# Side-chain substitutions in a minibinder for a haloacid dehalogenase

The target is haloacid dehalogenase type II from Halalkalibacter oceani, possibly a single domain of it.

Target sequence: MNYRLVTFDVFSALANIEGTFIPILARHPQFVNQDAAAFFRMWRTKQYEYLIMLNSLQRHFLGFKEVTRRTLVHTLYAHRIDLSEHDQERLVQKWSELEFWDDARQTVEQVKEKGYTIAMLSNGGQEMLISLQNRLGVGFDYIFSAEEMGCYKPSPTVYQYAYEQAGVEKEQMLHVAGSAPDIVGAISAGIPSAWSNRLNALPIDLSYQPTYHFQRIEELLAYL

Starting minibinder, 63 residues: GYEEFRRMVEPDKAERIIELIKRIYMHPGEATDESYEELRDLIIDNLDDEAFEIYKRLARAAQ

Predicted starting complex, target first:
Amino acid sequence: MNYRLVTFDVFSALANIEGTFIPILARHPQFVNQDAAAFFRMWRTKQYEYLIMLNSLQRHFLGFKEVTRRTLVHTLYAHRIDLSEHDQERLVQKWSELEFWDDARQTVEQVKEKGYTIAMLSNGGQEMLISLQNRLGVGFDYIFSAEEMGCYKPSPTVYQYAYEQAGVEKEQMLHVAGSAPDIVGAISAGIPSAWSNRLNALPIDLSYQPTYHFQRIEELLAYL
Amino acid sequence: GYEEFRRMVEPDKAERIIELIKRIYMHPGEATDESYEELRDLIIDNLDDEAFEIYKRLARAAQ
């Protein structure tokens, strides 16, 4: 395979979002009797559900931060938790301040050192992704925000924009995803995909087979 | 108990946390956003994992 562009999902492939949020939630006094992991997983599920719905409706575009806030409010209500507006805003802002997997920085650095064009390809807002790039400490050649495109993953438009802007054929783009819906999006757009499946999530079904599937993002390097 | 907790946390911090446990969890209708935020910050800044487990037991027992 002669890839020229490697795109990285941020919120699962590079960032440890559960490891960021679950300890913070668990340590909030209003969560003392709550399952913080179950809460976060519902929040993340509702967040992605809302982003997908926006693609389908095509009438009411909302930015990633606002979707994140609305789905936090929904999840708080579903769990009967009364959290101050200040604490809600802190949780939303934390999506710009994530912890990364311990092998994320070195993997991205080595992919860049091997001569590939590297990019972020994420549903997150542009300023959020710039902040996360700075926190990771690796310069990407491109930061592709689906929010700036006016649609979200898994819309084929998101993946097509990346290879078009980088000036490569879709077969020369490898998308590194951290979640099953992102793998479905990449496959449906006809591009090669690598699933860095840290938490051993199940695929949506057997018809969506990534080109590569491994548990740690550093294992990507064996294929490049 | 509270004595076990006091041995694990700086004394002035331990007493403040205990006061907030009693205020917040015994009388939840009277707790304020400010009191929750203060306790959150005290937990984050002062409790290691072992002390945090004790805090949870105390908070649950106070309810």
């Amino acid at each position: 395979m002669n890839y020229r562009l490697v795109t990285f999902d941020v919120f699962s492939a590079l960032a440890n979002i559960e490891g960021t949020f679950i300890p913070i939630l668990a340590r909030h006094p209003q969560f003392v009797n709550q399952d913080a992991a179950a809460f976060f997983r519902m929040w993340r599920t509702k967040q992605y559900e809302y982003l997908i719905m926006l693609n389908s409706l095509q009438r009411h575009f909302l930015g990633f931060k606002e979707v994140t806030r609305r789905t936090l409010v929904h999840t708080l209500y579903a769990h009967r938790i009364d959290l101050s507006e200040h604490d809600q805003e802190r949780l939303v802002q934390k999506w710009s301040e994530l912890e990364f997997w311990d092998d994320a920085r070195q993997t991205v650095e080595q992919v860049k050192e091997k001569g590939y064009t590297i990019a972020m390809l994420s549903n997150g807002g542009q300023e959020m992704l710039i902040s996360l790039q700075n926190r990771l400490g690796v310069g990407f050649d491109y930061i592709f925000s689906a929010e700036e495109m006016g649609c979200y993953k898994p819309s084929p438009t998101v993946y097509q924009y990346a290879y078009e802007q980088a000036g490569v054929e879709k077969e020369q783009m490898l998308h590194v995803a951290g979640s099953a819906p992102d793998i479905v999006g990449a496959i449906s757009a006809g591009i090669p995909s690598a699933w860095s499946n840290r938490l051993n999530a199940l695929p949506i079904d057997l018809s969506y087979q990534p080109t590569y599937h491994f548990q740690r993002i550093e294992e990507l390097l064996a294929y490049l | 108990g509270y004595e076990e907790f006091r041995r694990m946390v700086e004394p002035d911090k331990a007493e403040r946390i205990i006061e907030l446990i009693k205020r917040i969890y015994m009388h939840p209708g009277e707790a304020t956003d400010e009191s929750y935020e203060e306790l959150r910050d005290l937990i984050i800044d002062n409790l290691d994992d072992e002390a945090f487990e004790i805090y949870k037991r105390l908070a649950r027992a106070a309810q």

The site spans two stretches of the target. In one, a helix bearing Arg27 runs into a loop containing His28, Pro29, Gln30, Val32 and Asn33. In the other, Ser84 leads into a helix bearing His86, Asp87 and Arg90. The binder faces them with helices 2, 3 and 4.

All structures and binding outcomes here come from a model, and none has been measured. Each trial is compared with the parent sequence, meaning the best design up to that point. Substituted residues always belong to the binder, and their contact partners to the target.

## Contacts along the Arg27–Asn33 stretch

Trial 1 combines L39Y and Y55W. Leu39 rests against the target's Pro29, while Tyr55 only grazes Pro29 and Val32. The pair is predicted to diminish binding sharply. The model cannot place the variant reliably, perhaps because two enlarged side chains crowd the target loop. The starting design remains the parent sequence.

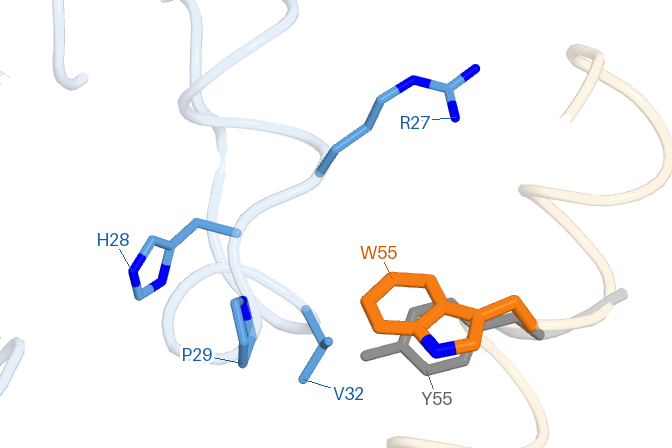
Y55W near target Arg27, His28, Pro29 and Val32, with the old side chain in gray, the new one in orange and target residues in blue. Here and below, any dashes link polar atoms that lie close in one sampled model; the text goes by what most predictions agree on, which may be fewer bonds.

Trial 2 introduces I43L, A59S and Q63Y. Ile43 lies against Arg27, Ala59 has marginal contact with Val32, and Gln63 hydrogen-bonds to the target's Asn33. The variant scores far below the parent sequence and is dropped. No dependable binding mode emerges, so contacts cannot identify the substitution responsible.

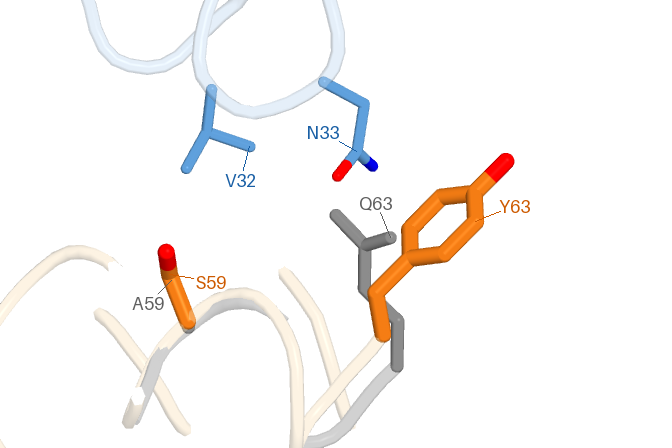
Q63Y and A59S near target Val32 and Asn33, with the variant overlaid on the earlier design's pose.

## Helix 3 between Pro29 and Arg90

Trial 3 makes one substitution, R40Y. Arg40 contacts His28 and Pro29 and forms a salt bridge with Asp87, but also lies near the like-charged Arg90. R40Y is predicted to boost binding greatly and enters the parent sequence. Tyr40 hydrogen-bonds to the backbone of Ile24 and nestles among Arg27, His28, Pro29, Asp87 and Arg90. The binder also gains packing from Tyr25 to Pro29, Glu37 to His86 and Ile44 to Arg27. A neutral ring that spans both stretches and relieves charge repulsion appears to be worth more than the salt bridge.

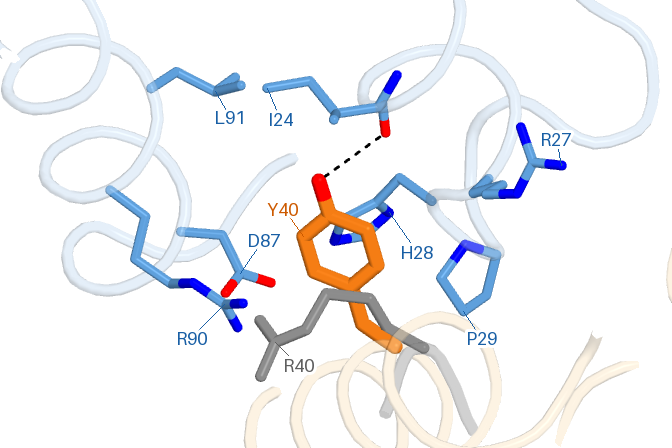
R40Y among target Ile24, Arg27, His28, Pro29, Asp87, Arg90 and Leu91.

## Residues flanking the target loop

Trial 4 pairs L39Y with R60V. Leu39 sits on Pro29, and Arg60 donates a hydrogen bond to the backbone of Val32. By the model, this variant is much less likely to bind, and it is discarded. Its position on the target is unresolved. Valine cannot supply the side-chain hydrogen bond, and tyrosine may be too large at 39, although neither effect is isolated.

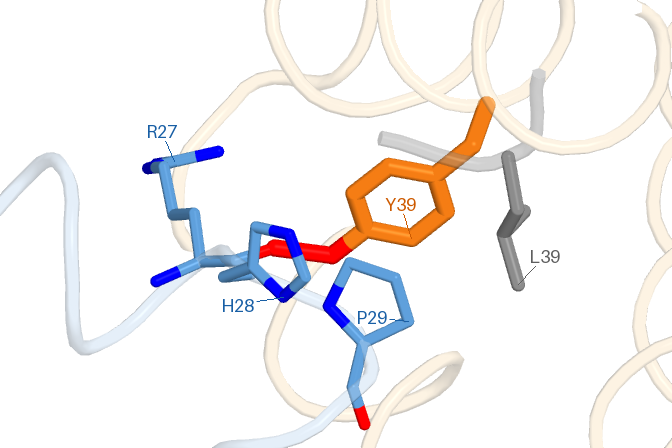
L39Y beside target Arg27, His28 and Pro29.

In trial 5, Y55F accompanies Q63R. Tyr55 only brushes Pro29, whereas Gln63 hydrogen-bonds to the target's Asn33. Together they are predicted to be highly damaging, so the parent sequence stands. No credible complex is available to explain the result, though losing the pairing of two amides at position 63 could contribute.

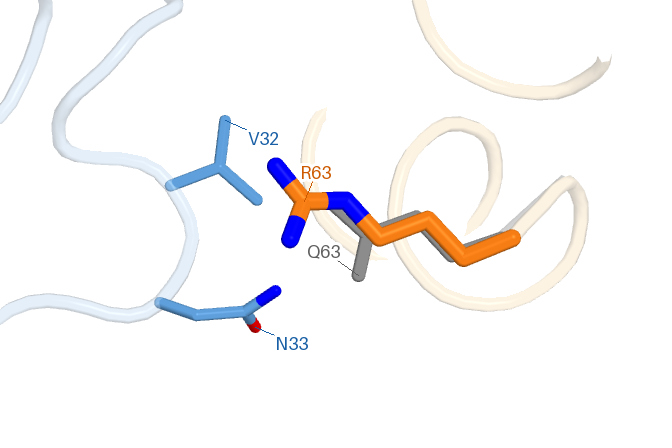
Q63R near target Val32 and Asn33.

## The surroundings of Arg27 and Pro29

Trial 6 tests I44E alone, replacing a side chain that leans on Arg27. It scores far below the parent sequence and is not kept. Glu44 does form a salt bridge with Arg27, while the binder's Ile43 reaches Pro29 and its Leu47 backbone hydrogen-bonds to Arg27. However, binder Tyr25 loses its packing against Pro29, and Tyr40 loses its contact with Asp87. Position 44 may need nonpolar surface more than a complementary charge, which is costly to strip of water.

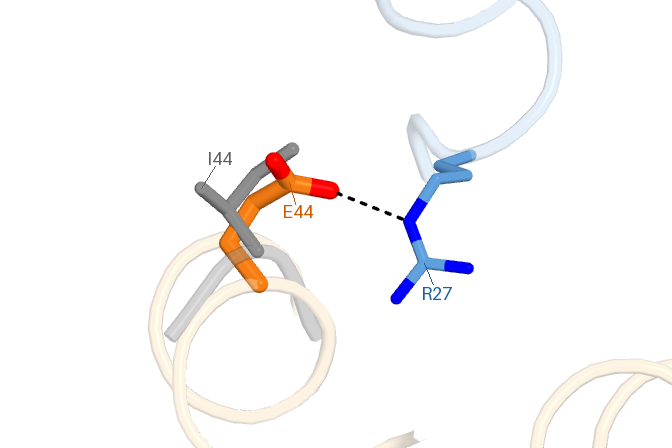
I44E beside target Arg27.

Trial 7 combines Y25M and Y40F. Tyr25 covers Pro29 and Val32 and hydrogen-bonds to the Pro29 backbone; Tyr40 spans the site and bonds to the Ile24 backbone. A steep fall in binding is predicted, and both tyrosines stay. The variant has no reliable placement. Each substitution removes a hydroxyl, so the loss of either backbone hydrogen bond, or both, is a plausible cause.

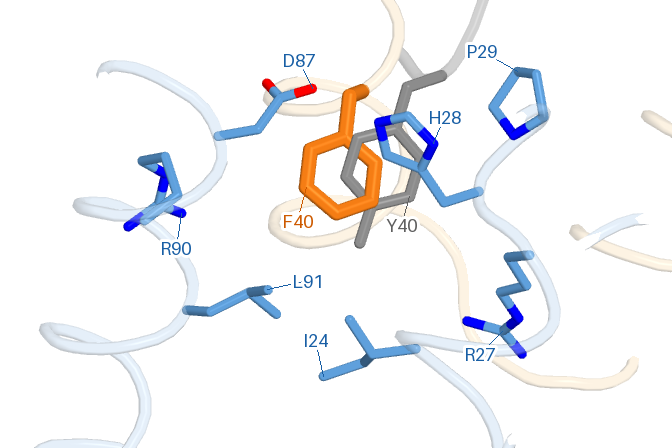
Y40F among target Ile24, Arg27, His28, Pro29, Asp87, Arg90 and Leu91.

Trial 8 introduces F52L, K56R and Q63I. Phe52 lies against Arg27, Lys56 scarcely reaches Val32, and Gln63 bonds to the target's Asn33. The model finds the variant far less likely to bind, leaving the parent sequence unchanged. The binding mode is uncertain, but leucine lacks a flat ring to lay against arginine, and isoleucine lacks a hydrogen-bonding side chain.

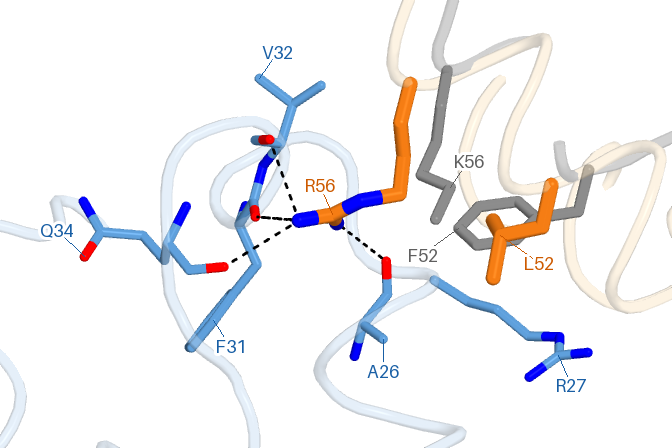
K56R and F52L near target Ala26, Arg27, Phe31, Val32 and Gln34.

## The faces of helices 3 and 4

Trial 9 brings together D33N, Y40W and K56L. Asp33 contacts Ser84, Tyr40 occupies the space between the two target stretches, and Lys56 grazes Val32. The set is predicted to be strongly advantageous, and all three are carried forward. Trp40 retains the tyrosine's contacts, including the Ile24 backbone hydrogen bond, and adds packing against Ile24 and Leu91. Leu56 settles onto Val32, the binder's Asn33 still contacts Ser84, and its Phe52 now reaches Ala26. Greater burial of nonpolar surface probably helps, but credit cannot be assigned to one substitution.

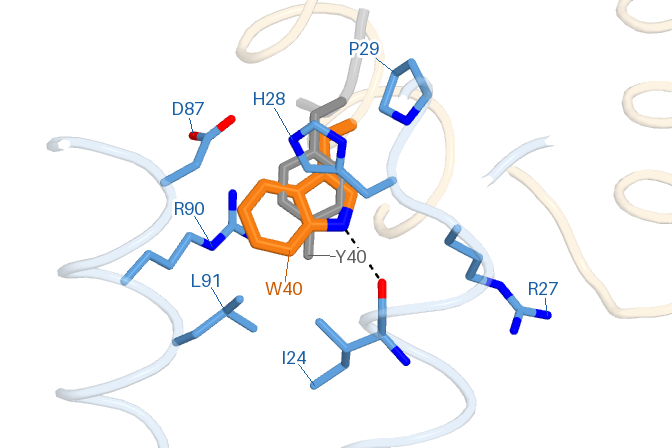
Y40W among target Ile24, Arg27, His28, Pro29, Asp87, Arg90 and Leu91.

Trial 10 applies F52K to the ring that covers Ala26 and Arg27. This substitution is predicted to diminish binding severely, and Phe52 is retained. The binder adopts a different pose, in which Lys52 contacts the target's Leu206. Replacing aromatic packing with a positive charge beside Arg27 likely disfavors the original arrangement.

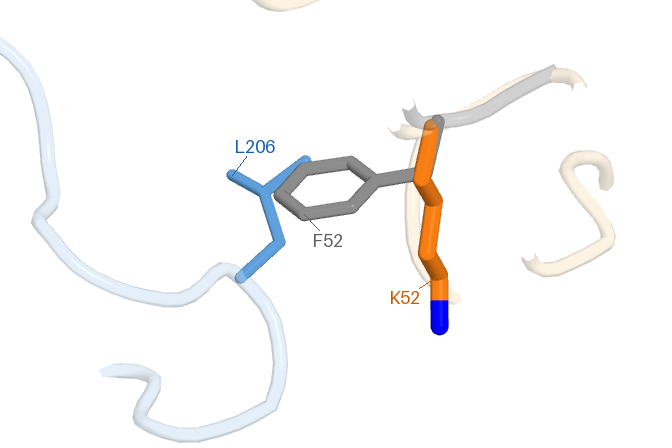
F52K near target Leu206, with the old binder overlaid on the new pose.

## Polar contacts and their neighbors

Trial 11 combines Y25H, D41T and D49Y. Tyr25 bonds to the Pro29 backbone, while Asp41 and Asp49 form salt bridges with Arg90 and Arg27, respectively. The variant scores far below the parent sequence and is set aside. His25 still packs against Pro29 and Val32 but lacks the hydrogen bond, Thr41 hydrogen-bonds to Arg90, and Tyr49 hardly meets Arg27. New packing from binder Tyr36 to His28 and Glu37 to Asp87 apparently cannot offset the loss of two salt bridges and a backbone hydrogen bond.

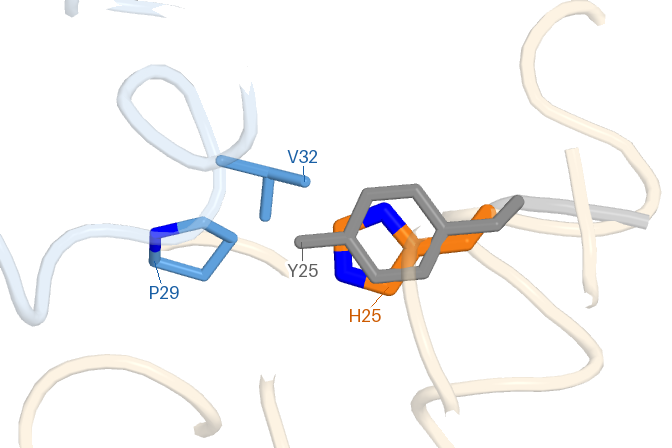
Y25H beside target Pro29 and Val32.

Trial 12 makes E37D, I44V and Y55R. Glu37 bonds to Ser84 and contacts His86, close to the like-charged Asp87. Ile44 rests on Arg27, and Tyr55 skims Pro29. The combination is predicted to be very damaging and is not adopted. With no trustworthy pose the cause is unclear, though the shorter side chains at 37 and 44 may fall short of their partners.

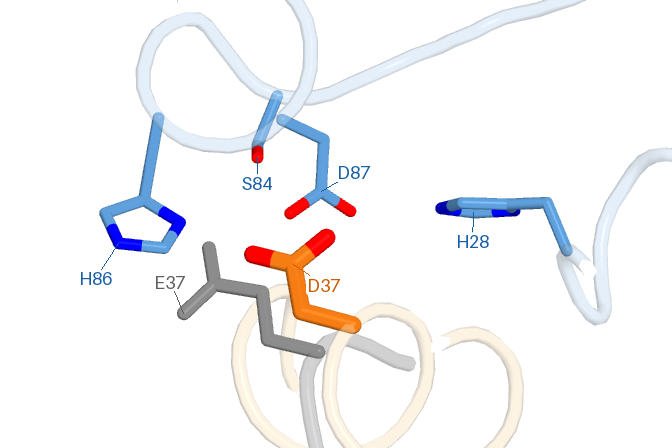
E37D near target His28, Ser84, His86 and Asp87, with the variant overlaid on the earlier design's pose.

Trial 13 introduces Y25I, D49A and L56M. Tyr25 engages Pro29 and Val32, Asp49 pairs with Arg27, and Leu56 covers Val32. Binding is much less likely by the model, so the parent sequence is kept. The variant cannot be positioned with confidence. As in trial 11, it gives up both the Tyr25 hydroxyl and the Asp49 charge, whose contributions remain entangled.

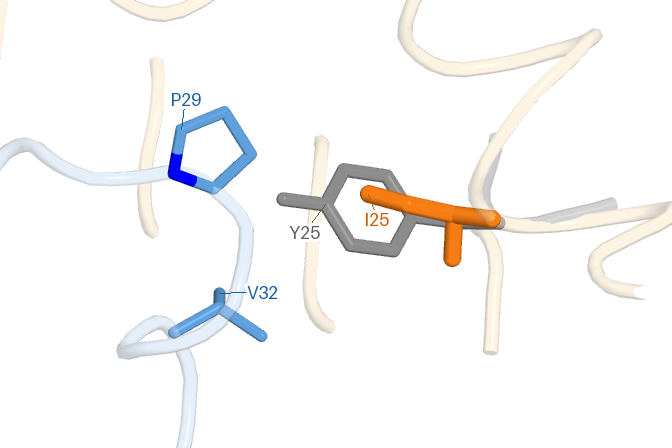
Y25I near target Pro29 and Val32, with the variant overlaid on the earlier design's pose.

## The end of helix 3 and nearby positions

Trial 14 pairs I44F with A59G. Ile44 contacts Arg27, and Ala59 lies at the edge of Val32. The pair scores far below the parent sequence and is abandoned. No convincing complex results. A rigid ring may fit poorly at 44, or glycine may destabilize helix 4.

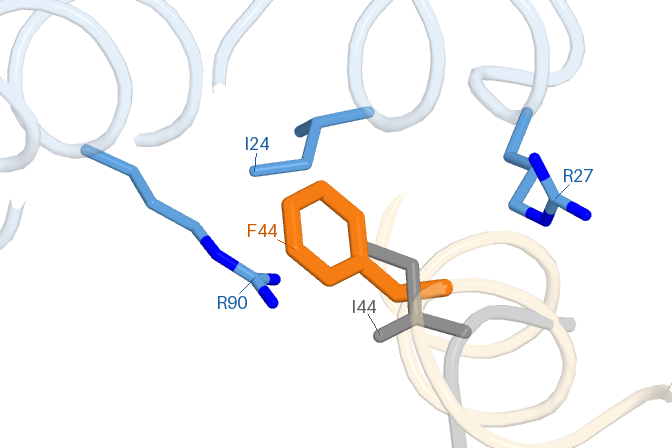
I44F near target Ile24, Arg27 and Arg90, with the variant overlaid on the earlier design's pose.

Trial 15 applies I43N and I44M to two isoleucines that both lie against Arg27. The pair is predicted to boost binding, and the variant becomes the parent sequence. Asn43 keeps the packing and adds a hydrogen bond to the Arg27 backbone. Met44 reaches both Ile24 and Arg27, and the backbone of binder Leu47 also bonds to Arg27. An amide suited to exposed backbone and a flexible nonpolar chain plausibly improve the fit, though their effects are not separated.

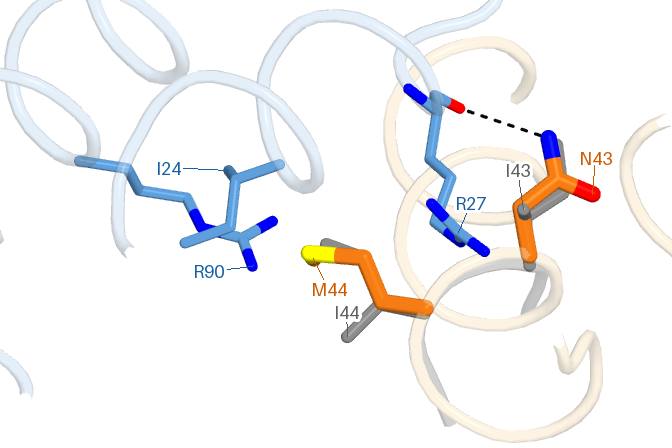
I44M and I43N near target Ile24, Arg27 and Arg90.

Trial 16 combines Y25W and L47Y. Tyr25 covers Pro29 and Val32 and bonds to the Pro29 backbone, while Leu47 bonds to Arg27 through its own backbone. The model predicts greatly diminished binding, and neither substitution is kept. Trp25 preserves the packing without the hydrogen bond, and Tyr47 has only glancing contact with Arg27. Binder Glu37 gains contacts with Ser84 and Asp87, and the Asn43 backbone bonds to Arg27, but these seemingly fail to replace the two lost hydrogen bonds.

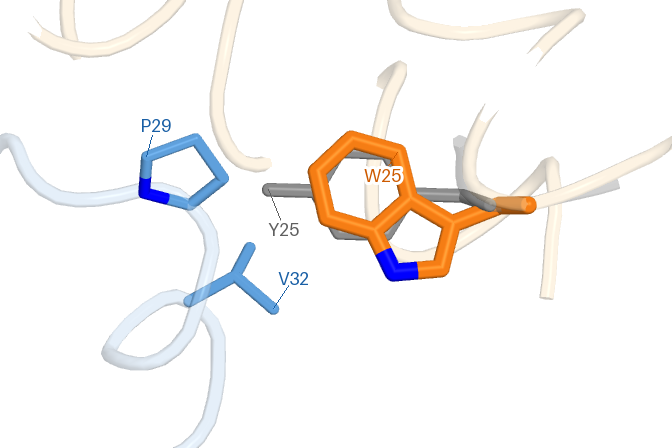
Y25W beside target Pro29 and Val32.

## The resulting interface

The best design comes from trial 15 and differs from the start by D33N, R40W, I43N, I44M and K56L. It scores far above the starting design, with a confidently predicted interface.

Final sequence: GYEEFRRMVEPDKAERIIELIKRIYMHPGEATNESYEELWDLNMDNLDDEAFEIYLRLARAAQ

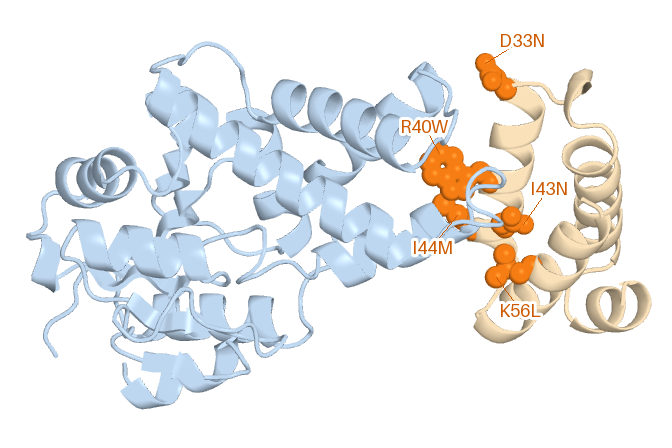
The final complex, with the target in pale blue, the binder in pale orange and side chains that differ from the start as orange spheres.

The predictions favor a large aromatic hydrogen-bond donor at binder position 40, where tryptophan reaches the target's Ile24 backbone and packs between Pro29, Arg90 and Leu91. Around the target's Arg27, they favor an aromatic ring at 52, an amide at 43 together with a flexible nonpolar chain at 44, and an acid at 49. Binder Glu37 and Asp41 complement the target's Arg90.

Along the target loop, the favored design uses leucines at 39 and 56 to cover Pro29 and Val32, and Tyr25, Arg60 and Gln63 to supply hydrogen bonds. Support for most individual positions is indirect, because their substitutions occur only in combination. The clearest features to avoid are glutamate at 44 and lysine at 52, where a charge replaces packing against Arg27 and is predicted to be highly damaging.